# Designing an antibody Fv against a LysR family transcriptional regulator

The target is a LysR family transcriptional regulator from Enterobacteriaceae: MVLLMLSEILNGNGMRHDFNDYVVFMAVAQECSFSRTAVRLGISASTLSHTIRRLEERVGMPLLMRTTRRVAVTEAGKQLLLTLEPGLARIEAGVTAL

The starting binder, numbered sequentially along each chain: VH: DVQLQESGPSLVKPSQTLSLTCSVTGDSIADNGWSWIRKFPGNRLEYMGYVDPSGSTYYNPSLKSRISITRDTSKNQYYLDLNSVTTEDTATYYCANEDLDYWGQGTLVTVSA VL: DIVLTQSPATLSVTPGNSVSLSCRASQSIKDELHWYQQKSHESPRLLIKFVKFLHSGIPSRFSGSGSGTDFTLSINSVETEDFGMYFCQQSETDPLTFGGGTKLEIK

Co-folded model of the target and the binder:
């Protein structure tokens, strides 16, 4: 019962997620560069761009702003990072405490 | 996976517009930025410009008044137009992604009367 | 524009020997230096991004070093398929620019 309810929450209305997409977004925000992030993650530039676009479509708003070759985090992206960074840290702490 | 192929005329007369097409397969052009580069006789490479995912462009100042880069996302193609060409525009023209990670095969364009 | 000066212009080497190719920038480009190989009748092939990161599928005998204005591409134990042109390229400042190239040829 509880596991089924948690699965529905995680995969239900607007909560469809691939956590790797959020990790990719955090990496781009940290590097401020698509090219550097692609190199560091060992993925193609096209895979990186597609991943970010997919995440932005799922969230319903832009998270990164790209004019010319610059990359900046939008206000929505900054707010999302405020949640993602502590959340990842808690998951990592939980794994380490095992 | 992603492949780029240049197409267009191999011979253009002086004062005309050089028009090239880059056809992209294996991904959508809407998600990436795309570049044009040319290689002159004598192995000199020149970056010409790009179009980014928002459709904004950058042009090398050496070409700014003559160059236009556009795209058609429904055909998965992007384009180079270079106006008022001279024999000094004779080069091999390449399309590539914005950061130059992967390139097309190149197409030689000769400008000659 | 940032000028990249490659030296030597031509480098003759016997297969099995190691070589180093130099690229110098007219001003600091930090680590925004990339290396390409171009063989006759082929398009440029990315070897190394950001000074030292090998592109997927590039043999480990290729390596890069440097920072700021002085950069080196090293090829340990040159193989016959390594002969051709080598270009450096900077991405610190638009317009992107390329070096004049080094031709690696068989001795």
């Amino acid at each position: 019962m509880v596991l089924l309810m948690l699965s529905e929450i995680l995969n239900g209305n607007g909560m469809r997620h691939d956590f790797n997409d959020y990790v990719v977004f955090m990496a781009v925000a940290q590097e401020c560069s698509f090219s550097r992030t692609a190199v560091r993650l060992g993925i193609s530039a096209s895979t990186l761009s597609h991943t970010i676009r997919r995440l932005e479509e799922r969230v319903g708003m832009p998270l990164l702003m790209r004019t010319t070759r610059r990359v900046a985090v939008t206000e929505a992206g900054k707010q999302l990072l405020l949640t993602l960074e502590p959340g990842l840290a808690r998951i990592e702490a939980g794994v380490t405490a095992l | 996976d992603v492949q780029l192929q240049e197409s267009g005329p191999s011979l253009v007369k002086p004062s005309q517009t050089l028009s090239l097409t880059c056809s992209v397969t294996g991904d959508s052009i809407a998600d990436n930025g795309w570049s044009w580069i040319r290689k002159f006789p004598g192995n000199r490479l020149e970056y010409m410009g790009y179009v980014d995912p928002s459709g904004s462009t950058y042009y090398n100042p050496s070409l700014k008044s003559r160059i236009s880069i556009t795209r058609d996302t429904s055909k998965n193609q992007y384009y180079l137009d270079l106006n008022s060409v001279t024999t000094e525009d004779t080069a091999t023209y390449y399309c590539a992604n914005e950061d130059l990670d992967y390139w097309g095969q190149g197409t030689l364009v000769t400008v000659s009367a | 524009d940032i000028v990249l000066t490659q030296s030597p212009a031509t480098l003759s080497v016997t297969p099995g020997n190691s070589v180093s190719l130099s690229c110098r920038a007219s001003q600091s480009i930090k680590d925004e230096l990339h290396w390409y190989q171009q063989k006759s009748h082929e398009s440029p092939r990315l070897l190394i991004k950001f000074v030292k990161f090998l592109h997927s599928g590039i043999p480990s005998r290729f390596s890069g070093s440097g920072s700021g204005t002085d950069f080196t591409l090293s090829i340990n134990s040159v193989e016959t398929e390594d002969f051709g042109m080598y270009f450096c390229q900077q991405s610190e400042t638009d317009p992107l620019t390329f070096g004049g190239g080094t031709k690696l040829e068989i001795k």

Every structure and outcome here comes from computation, with nothing measured in the laboratory.

## Around target Val39 and Ser49

Should VL F53E be considered a gain-of-binding variant? No, the predicted effect is neutral. VL Phe53, in CDR-L2, rests against target Val39, and glutamate does the same, presumably through the carbon stem of its side chain. This contact does not appear to need an aromatic ring. The starting design remains the parent, the best design so far and the one on which the next variant is built.

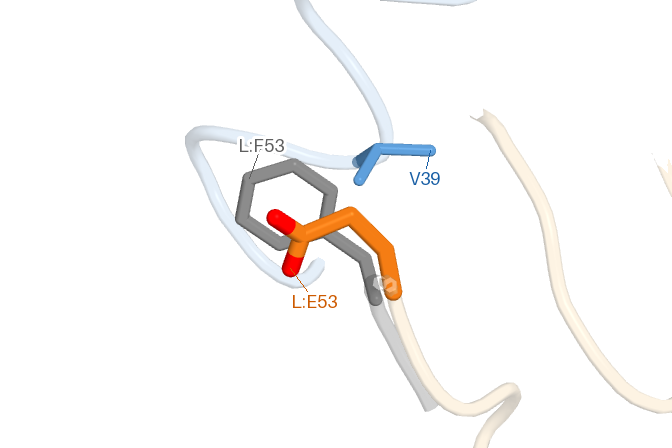
VL F53E beside target Val39, with the old side chain in gray, the new one in orange and the target in blue. Each close-up shows one of several predicted models, with close polar atoms joined by dashes; the text follows the consensus of the predictions, so the two can differ.

How does VH N32Y affect recognition of the target? Predicted recognition looks essentially the same. VH Asn32, in CDR-H1, hydrogen-bonds to target Ser49. Tyrosine instead bonds to the backbone of target Ser46 and lies against both serines. One way of holding this helix seems to be traded for another of similar value, and the parent keeps asparagine.

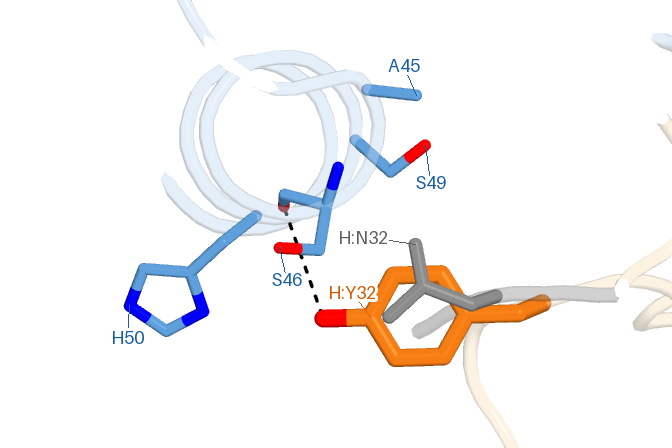
VH N32Y with target Ala45, Ser46, Ser49 and His50.

## The target's Arg66 to Arg69 stretch and Arg36 helix

Would you expect VH Y50R with VL F53N to help this binder engage the target? Yes, the pair is predicted to help. VH Tyr50, in CDR-H2, lies against target Thr68 and Arg69 and hydrogen-bonds to the latter's backbone. Arginine still touches target Arg69, but brings two positive charges close together. VL Asn53 keeps the contact with target Val39. These contacts do not explain the gain, and neither change can be credited alone. Both enter the parent.

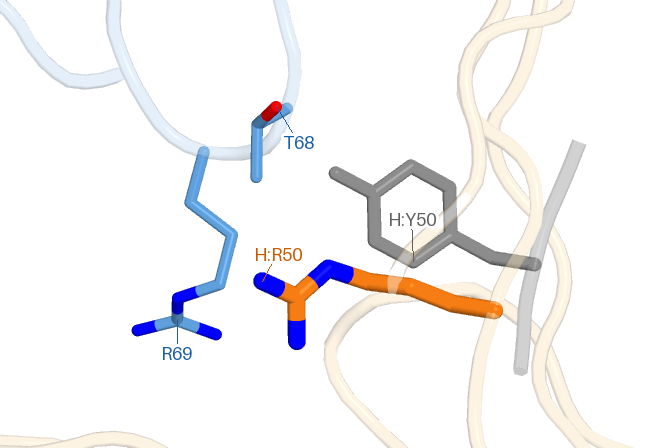
VH Y50R with target Thr68 and Arg69.

If we introduce VH D52I and VH Y58W, should we expect the binder to improve? Yes, improvement is expected. Both positions belong to CDR-H2. In the parent, VH Asp52 only grazes target Arg66, Thr67 and Thr68, whereas isoleucine settles against them. VH Tyr58 has no lasting contact, whereas the larger tryptophan reaches target Thr68. The backbone of VL Glu92 also gains a hydrogen bond to target Arg69. Arginine and threonine offer carbon surfaces despite their polar groups, so closer nonpolar packing is a plausible reason for the joint gain. Both changes are carried forward.

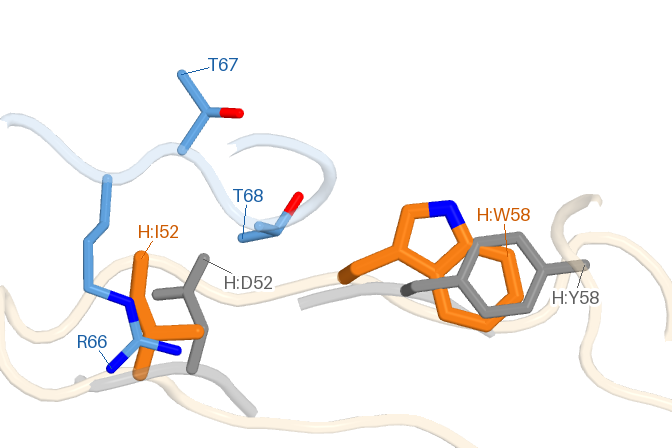
VH D52I and VH Y58W with target Arg66, Thr67 and Thr68.

Does VL F50W with VL S91T count as a gain-of-binding variant? No, it is predicted to lose a great deal of binding. In CDR-L2, tryptophan covers target Ser35, Arg36 and Val39, just as VL Phe50 does. In CDR-L3, VL Ser91 hardly reaches target Arg69, while threonine bonds to it through its own backbone. VH Ala30 gains a backbone hydrogen bond to target Arg53, but VL Asn53 loses touch with target Val39. The bulkier side chains may disturb the fit, though the contacts do not account for so large a loss. The parent stands.

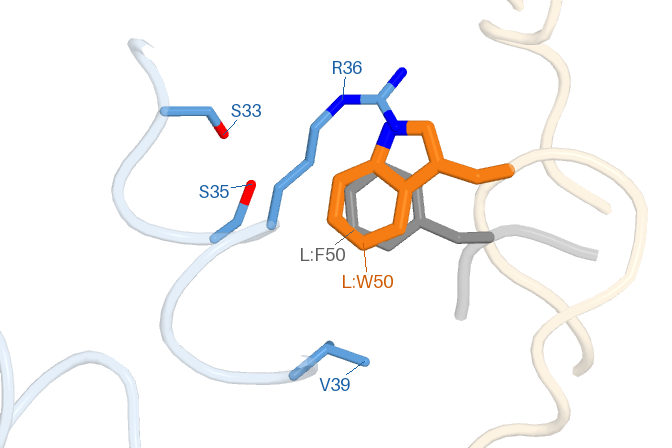
VL F50W with target Ser33, Ser35, Arg36 and Val39.

What do VH I52H and VH W58F together do to recognition? It is modelled as essentially unchanged. Histidine keeps isoleucine's packing against target Thr67 and Thr68, gives up that against Arg66, and hydrogen-bonds to the Thr67 backbone. Phenylalanine loses tryptophan's contact with target Thr68.

Elsewhere, VH Asp31 and VH Ser54 gain backbone hydrogen bonds to target Arg66. VH Arg50 exchanges a bond to the target Thr68 backbone for packing against Arg69, and VL Glu92 loses its bond to that arginine. The gains and losses seem to cancel, and neither change is kept.

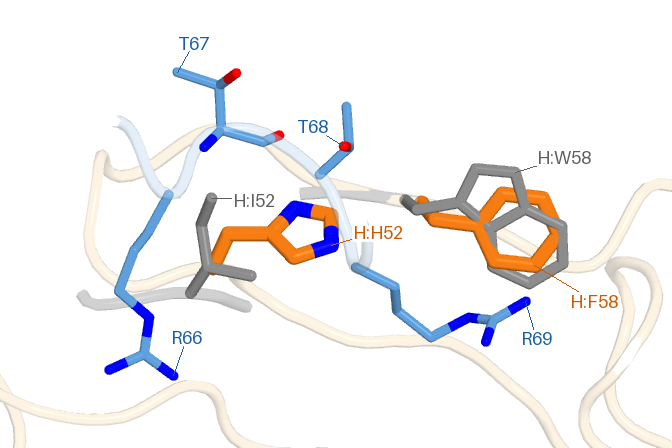
VH I52H and VH W58F with target Arg66, Thr67, Thr68 and Arg69.

## The target helix from Ser46 to Arg53

Would you expect VH D27N with VL E32Y to aid engagement? No, the pair is predicted to hinder it. VH Asp27, in CDR-H1, hydrogen-bonds to target Ser46 and His50 and rests against the histidine, while asparagine merely brushes the serine. VL Glu32, in CDR-L1, forms a salt bridge with target Arg36, which tyrosine scarcely contacts. Removing these carboxylates probably costs useful polar interactions on an arginine-rich surface, although their shares cannot be separated. The parent retains both.

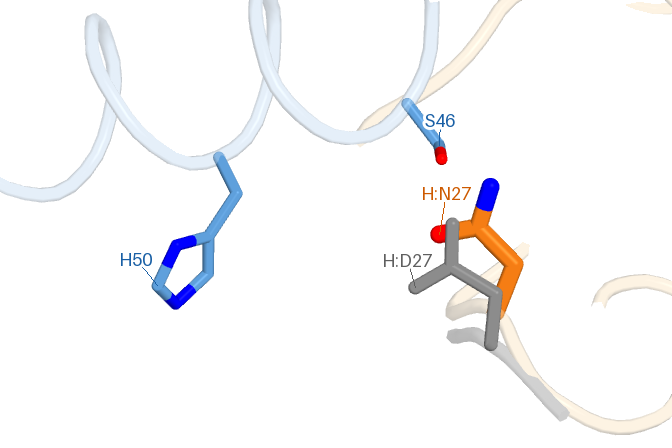
VH D27N with target Ser46 and His50.

If we make VH N32Q, should the binder improve? No, we expect no meaningful change. The longer glutamine gives up asparagine's hydrogen bond to target Ser49 and leans on target Ser46. Together with the tyrosine variant, this suggests that the bond is replaceable. Asparagine stays.

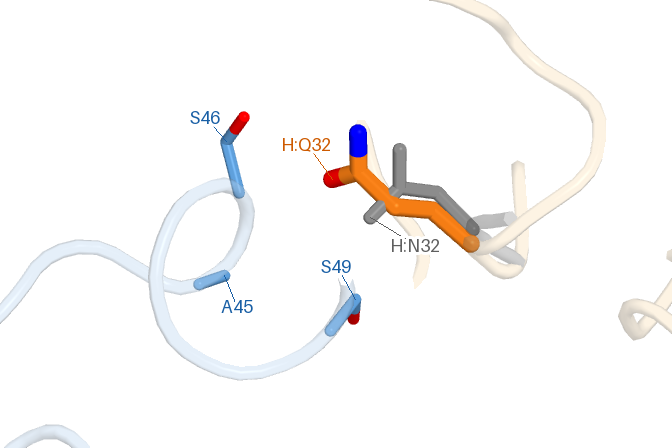
VH N32Q with target Ala45, Ser46 and Ser49.

Should VH D31I be considered a gain-of-binding variant? Yes, it is predicted to gain binding. VH Asp31, in CDR-H1, hydrogen-bonds to target His50, forms a salt bridge with target Arg53 and lies against both. Isoleucine gives up the polar bonds but extends the packing to target Ser49. A salt bridge must repay the cost of stripping water from its charges, so a nonpolar side chain fitted along the helix may be worth more here. This change earns the credit alone and joins the parent.

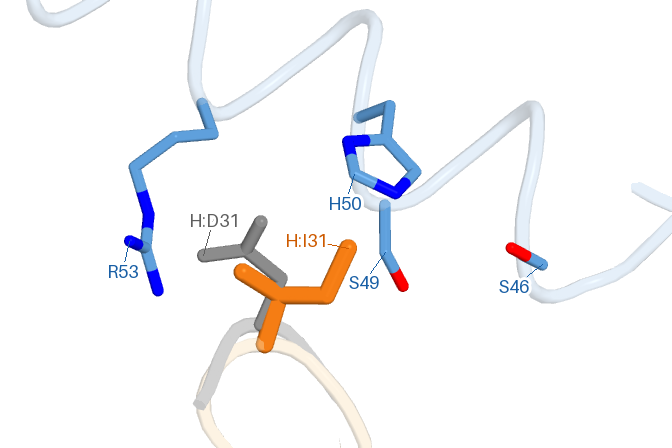
VH D31I with target Ser46, Ser49, His50 and Arg53.

## Target Arg66, Arg69 and the surrounding interface

How well does the binder recognise the target with VH R50Y and VH I52H? Predicted recognition suffers. VH Arg50 hydrogen-bonds to the backbone of target Thr68. Tyrosine loses that bond and lies against target Arg69, without the like charge. Histidine touches target Thr67 and Thr68 but lacks isoleucine's contact with Arg66, and VH Trp58 comes away from target Thr68. Target Arg69 gains hydrogen bonds with VH Tyr47 and the VH Glu98 backbone, plus packing from VL Leu96. These apparently do not make up for the losses, and the parent is unchanged.

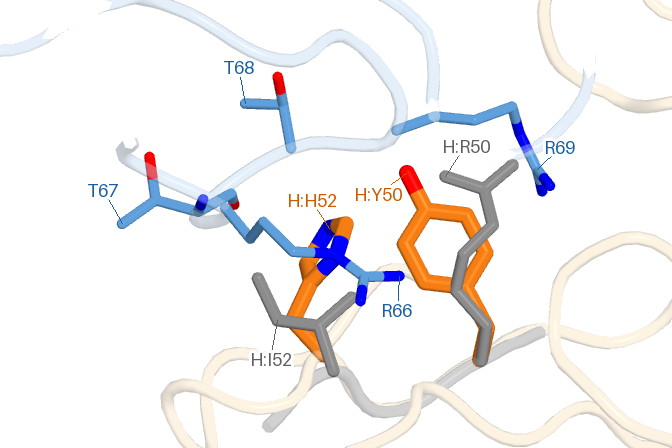
VH R50Y and VH I52H with target Arg66, Thr67, Thr68 and Arg69.

Would VH E98Q help the binder engage its target? No, it is expected to hinder engagement. VH Glu98, in CDR-H3, forms a salt bridge with target Arg66, which glutamine reduces to a hydrogen bond. Because the two side chains are nearly the same shape, the comparison points to the negative charge itself as valuable. Glutamate is retained.

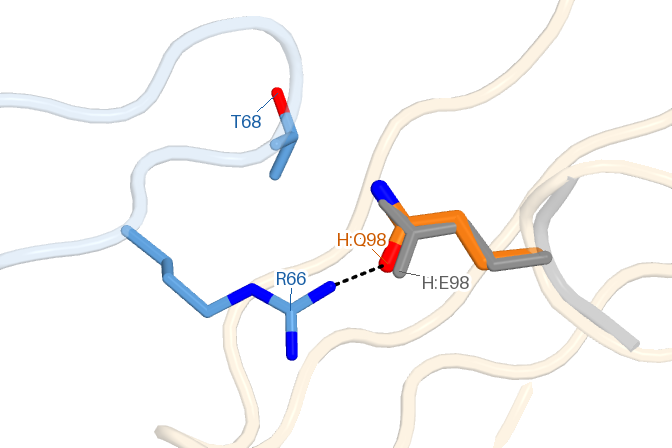
VH E98Q with target Arg66 and Thr68.

If we introduce VL E92M, should we expect an improvement? No, the prediction shows no meaningful change. This CDR-L3 position hydrogen-bonds to target Arg69 through its backbone, with either glutamate or methionine in place. That probably explains why exchanging the side chain matters so little. The parent keeps glutamate.

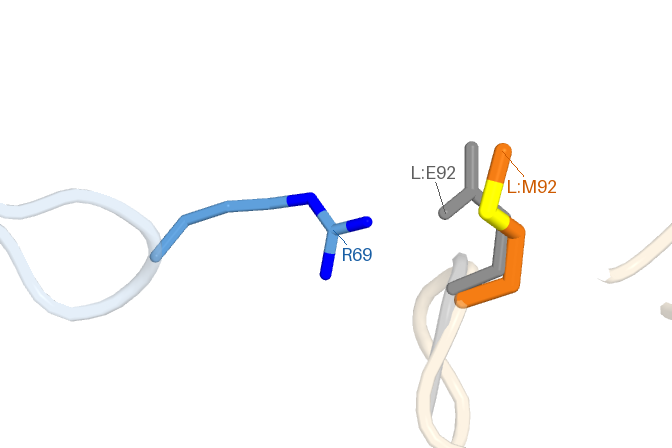
VL E92M with target Arg69.

Is VH R50E with VH D99L a gain-of-binding variant? No, computed binding falls sharply. Glutamate replaces the like-charge pairing at target Arg69 with a salt bridge and touches target Thr68, but loses arginine's hydrogen bond to that threonine's backbone. In CDR-H3, leucine keeps the contact of VH Asp99 with target Ser35 and adds target Ala45. VL Lys49 gains a hydrogen bond to target Ser35, while VL Asp94 and VL Leu96 close against target Arg69.

The richer set of contacts does not explain the decline. The lost backbone bond or the removal of aspartate could contribute, and neither change is adopted.

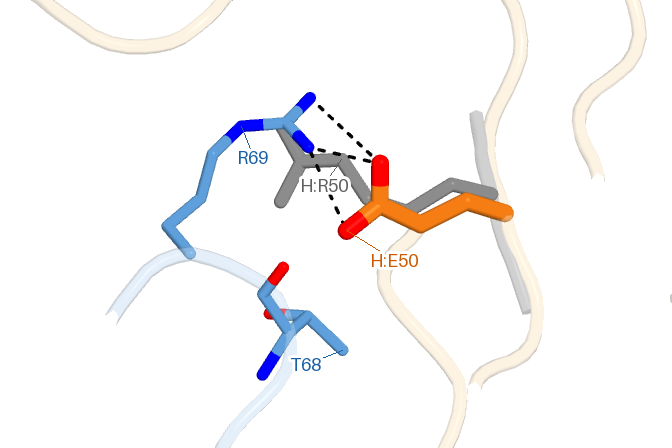
VH R50E with target Thr68 and Arg69.

What is the effect of VH I31D with VH P53D on recognition? Recognition is predicted to suffer. Aspartate at VH position 31 restores the salt bridge with target Arg53 but loses isoleucine's contact with target Ser49. In CDR-H2, VH Pro53 rests against target Arg66, and aspartate makes a salt bridge there instead. The first change undoes an earlier gain, which may be enough to explain the decline, so the effect of losing proline remains uncertain. The parent stays as it is.

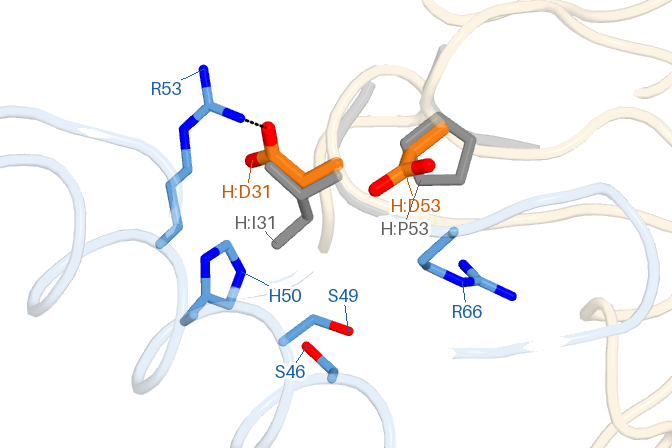
VH I31D and VH P53D with target Ser46, Ser49, His50, Arg53 and Arg66.

Would you expect VH E98Y to help engagement? No, it is predicted to hinder it severely. Tyrosine cannot reproduce glutamate's salt bridge with target Arg66, and the variant cannot be placed reliably on the target, so its new contacts are unknown. Losing the charge fits the glutamine result, and the bulky ring may add a further penalty. Glutamate again stays.

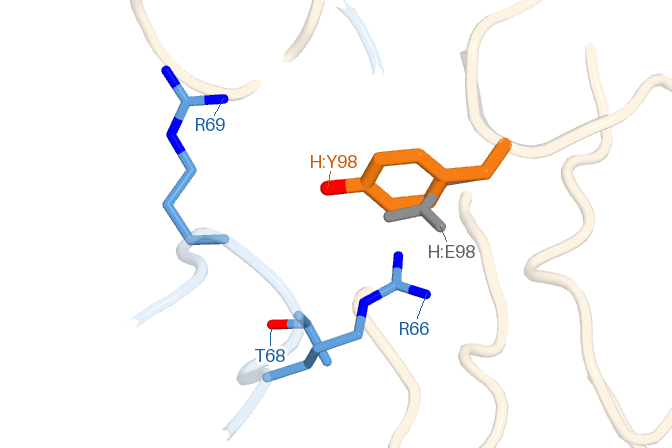
VH E98Y laid onto the parent's pose, with target Arg66, Thr68 and Arg69.

If we combine VH R50G and VH D101S, should the binder improve? No, expect a steep decline. Glycine loses arginine's bond to the target Thr68 backbone and makes no stable contact. VH Asp101, in CDR-H3, only skims target Ala45, and serine has no consistent contact either. VH Asp99 gains a hydrogen bond to target Ser35. Removing the arginine side chain is a plausible cause of the loss, though an indirect effect of the serine cannot be excluded. Both changes are left behind.

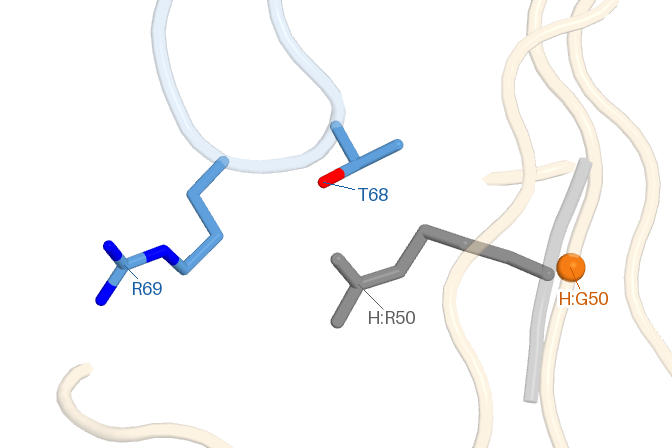
VH R50G with target Thr68 and Arg69.

## The interface as a whole

The best design carries VH D31I, Y50R, D52I and Y58W, together with VL F53N. It is predicted to bind far better than the starting design, and its interface is modelled with confidence.

Its sequence is: VH: DVQLQESGPSLVKPSQTLSLTCSVTGDSIAINGWSWIRKFPGNRLEYMGRVIPSGSTWYNPSLKSRISITRDTSKNQYYLDLNSVTTEDTATYYCANEDLDYWGQGTLVTVSA VL: DIVLTQSPATLSVTPGNSVSLSCRASQSIKDELHWYQQKSHESPRLLIKFVKNLHSGIPSRFSGSGSGTDFTLSINSVETEDFGMYFCQQSETDPLTFGGGTKLEIK

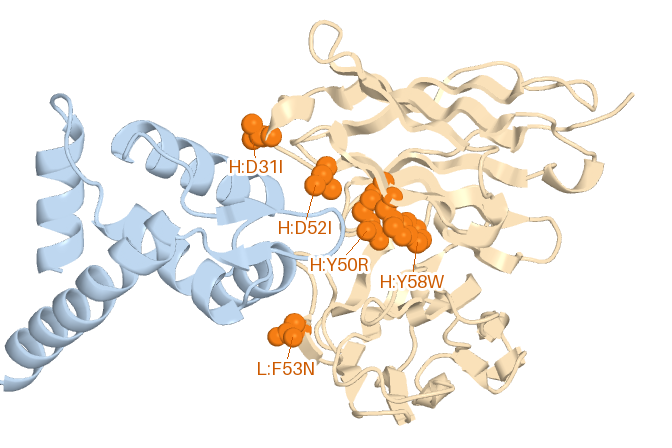
The final complex, with the target in pale blue, the binder in pale orange and the side chains that differ from the start as orange spheres.

Along the target's Arg66 to Arg69 stretch, the predictions favor a negative charge at VH position 98, facing Arg66, and nonpolar packing from VH Ile52 and Trp58, although histidine and phenylalanine together do about as well. They also favor designs with VH Arg50, which bonds to the target Thr68 backbone. Every variant that removes it declines, though always with a second change present.

On the target helices, the predictions favor hydrophobic VH Ile31 against Ser49, His50 and Arg53. They support keeping the acidic pair of VH Asp27, at target Ser46 and His50, and VL Glu32, at target Arg36. VH position 32 and VL positions 53 and 92 tolerate the replacements tried.

The predictions argue against neutralising VH Glu98, against enlarging VL Phe50 and VL Ser91 together, and against adding an acid simply because a target arginine is near. On this surface, a new salt bridge does not guarantee better predicted binding.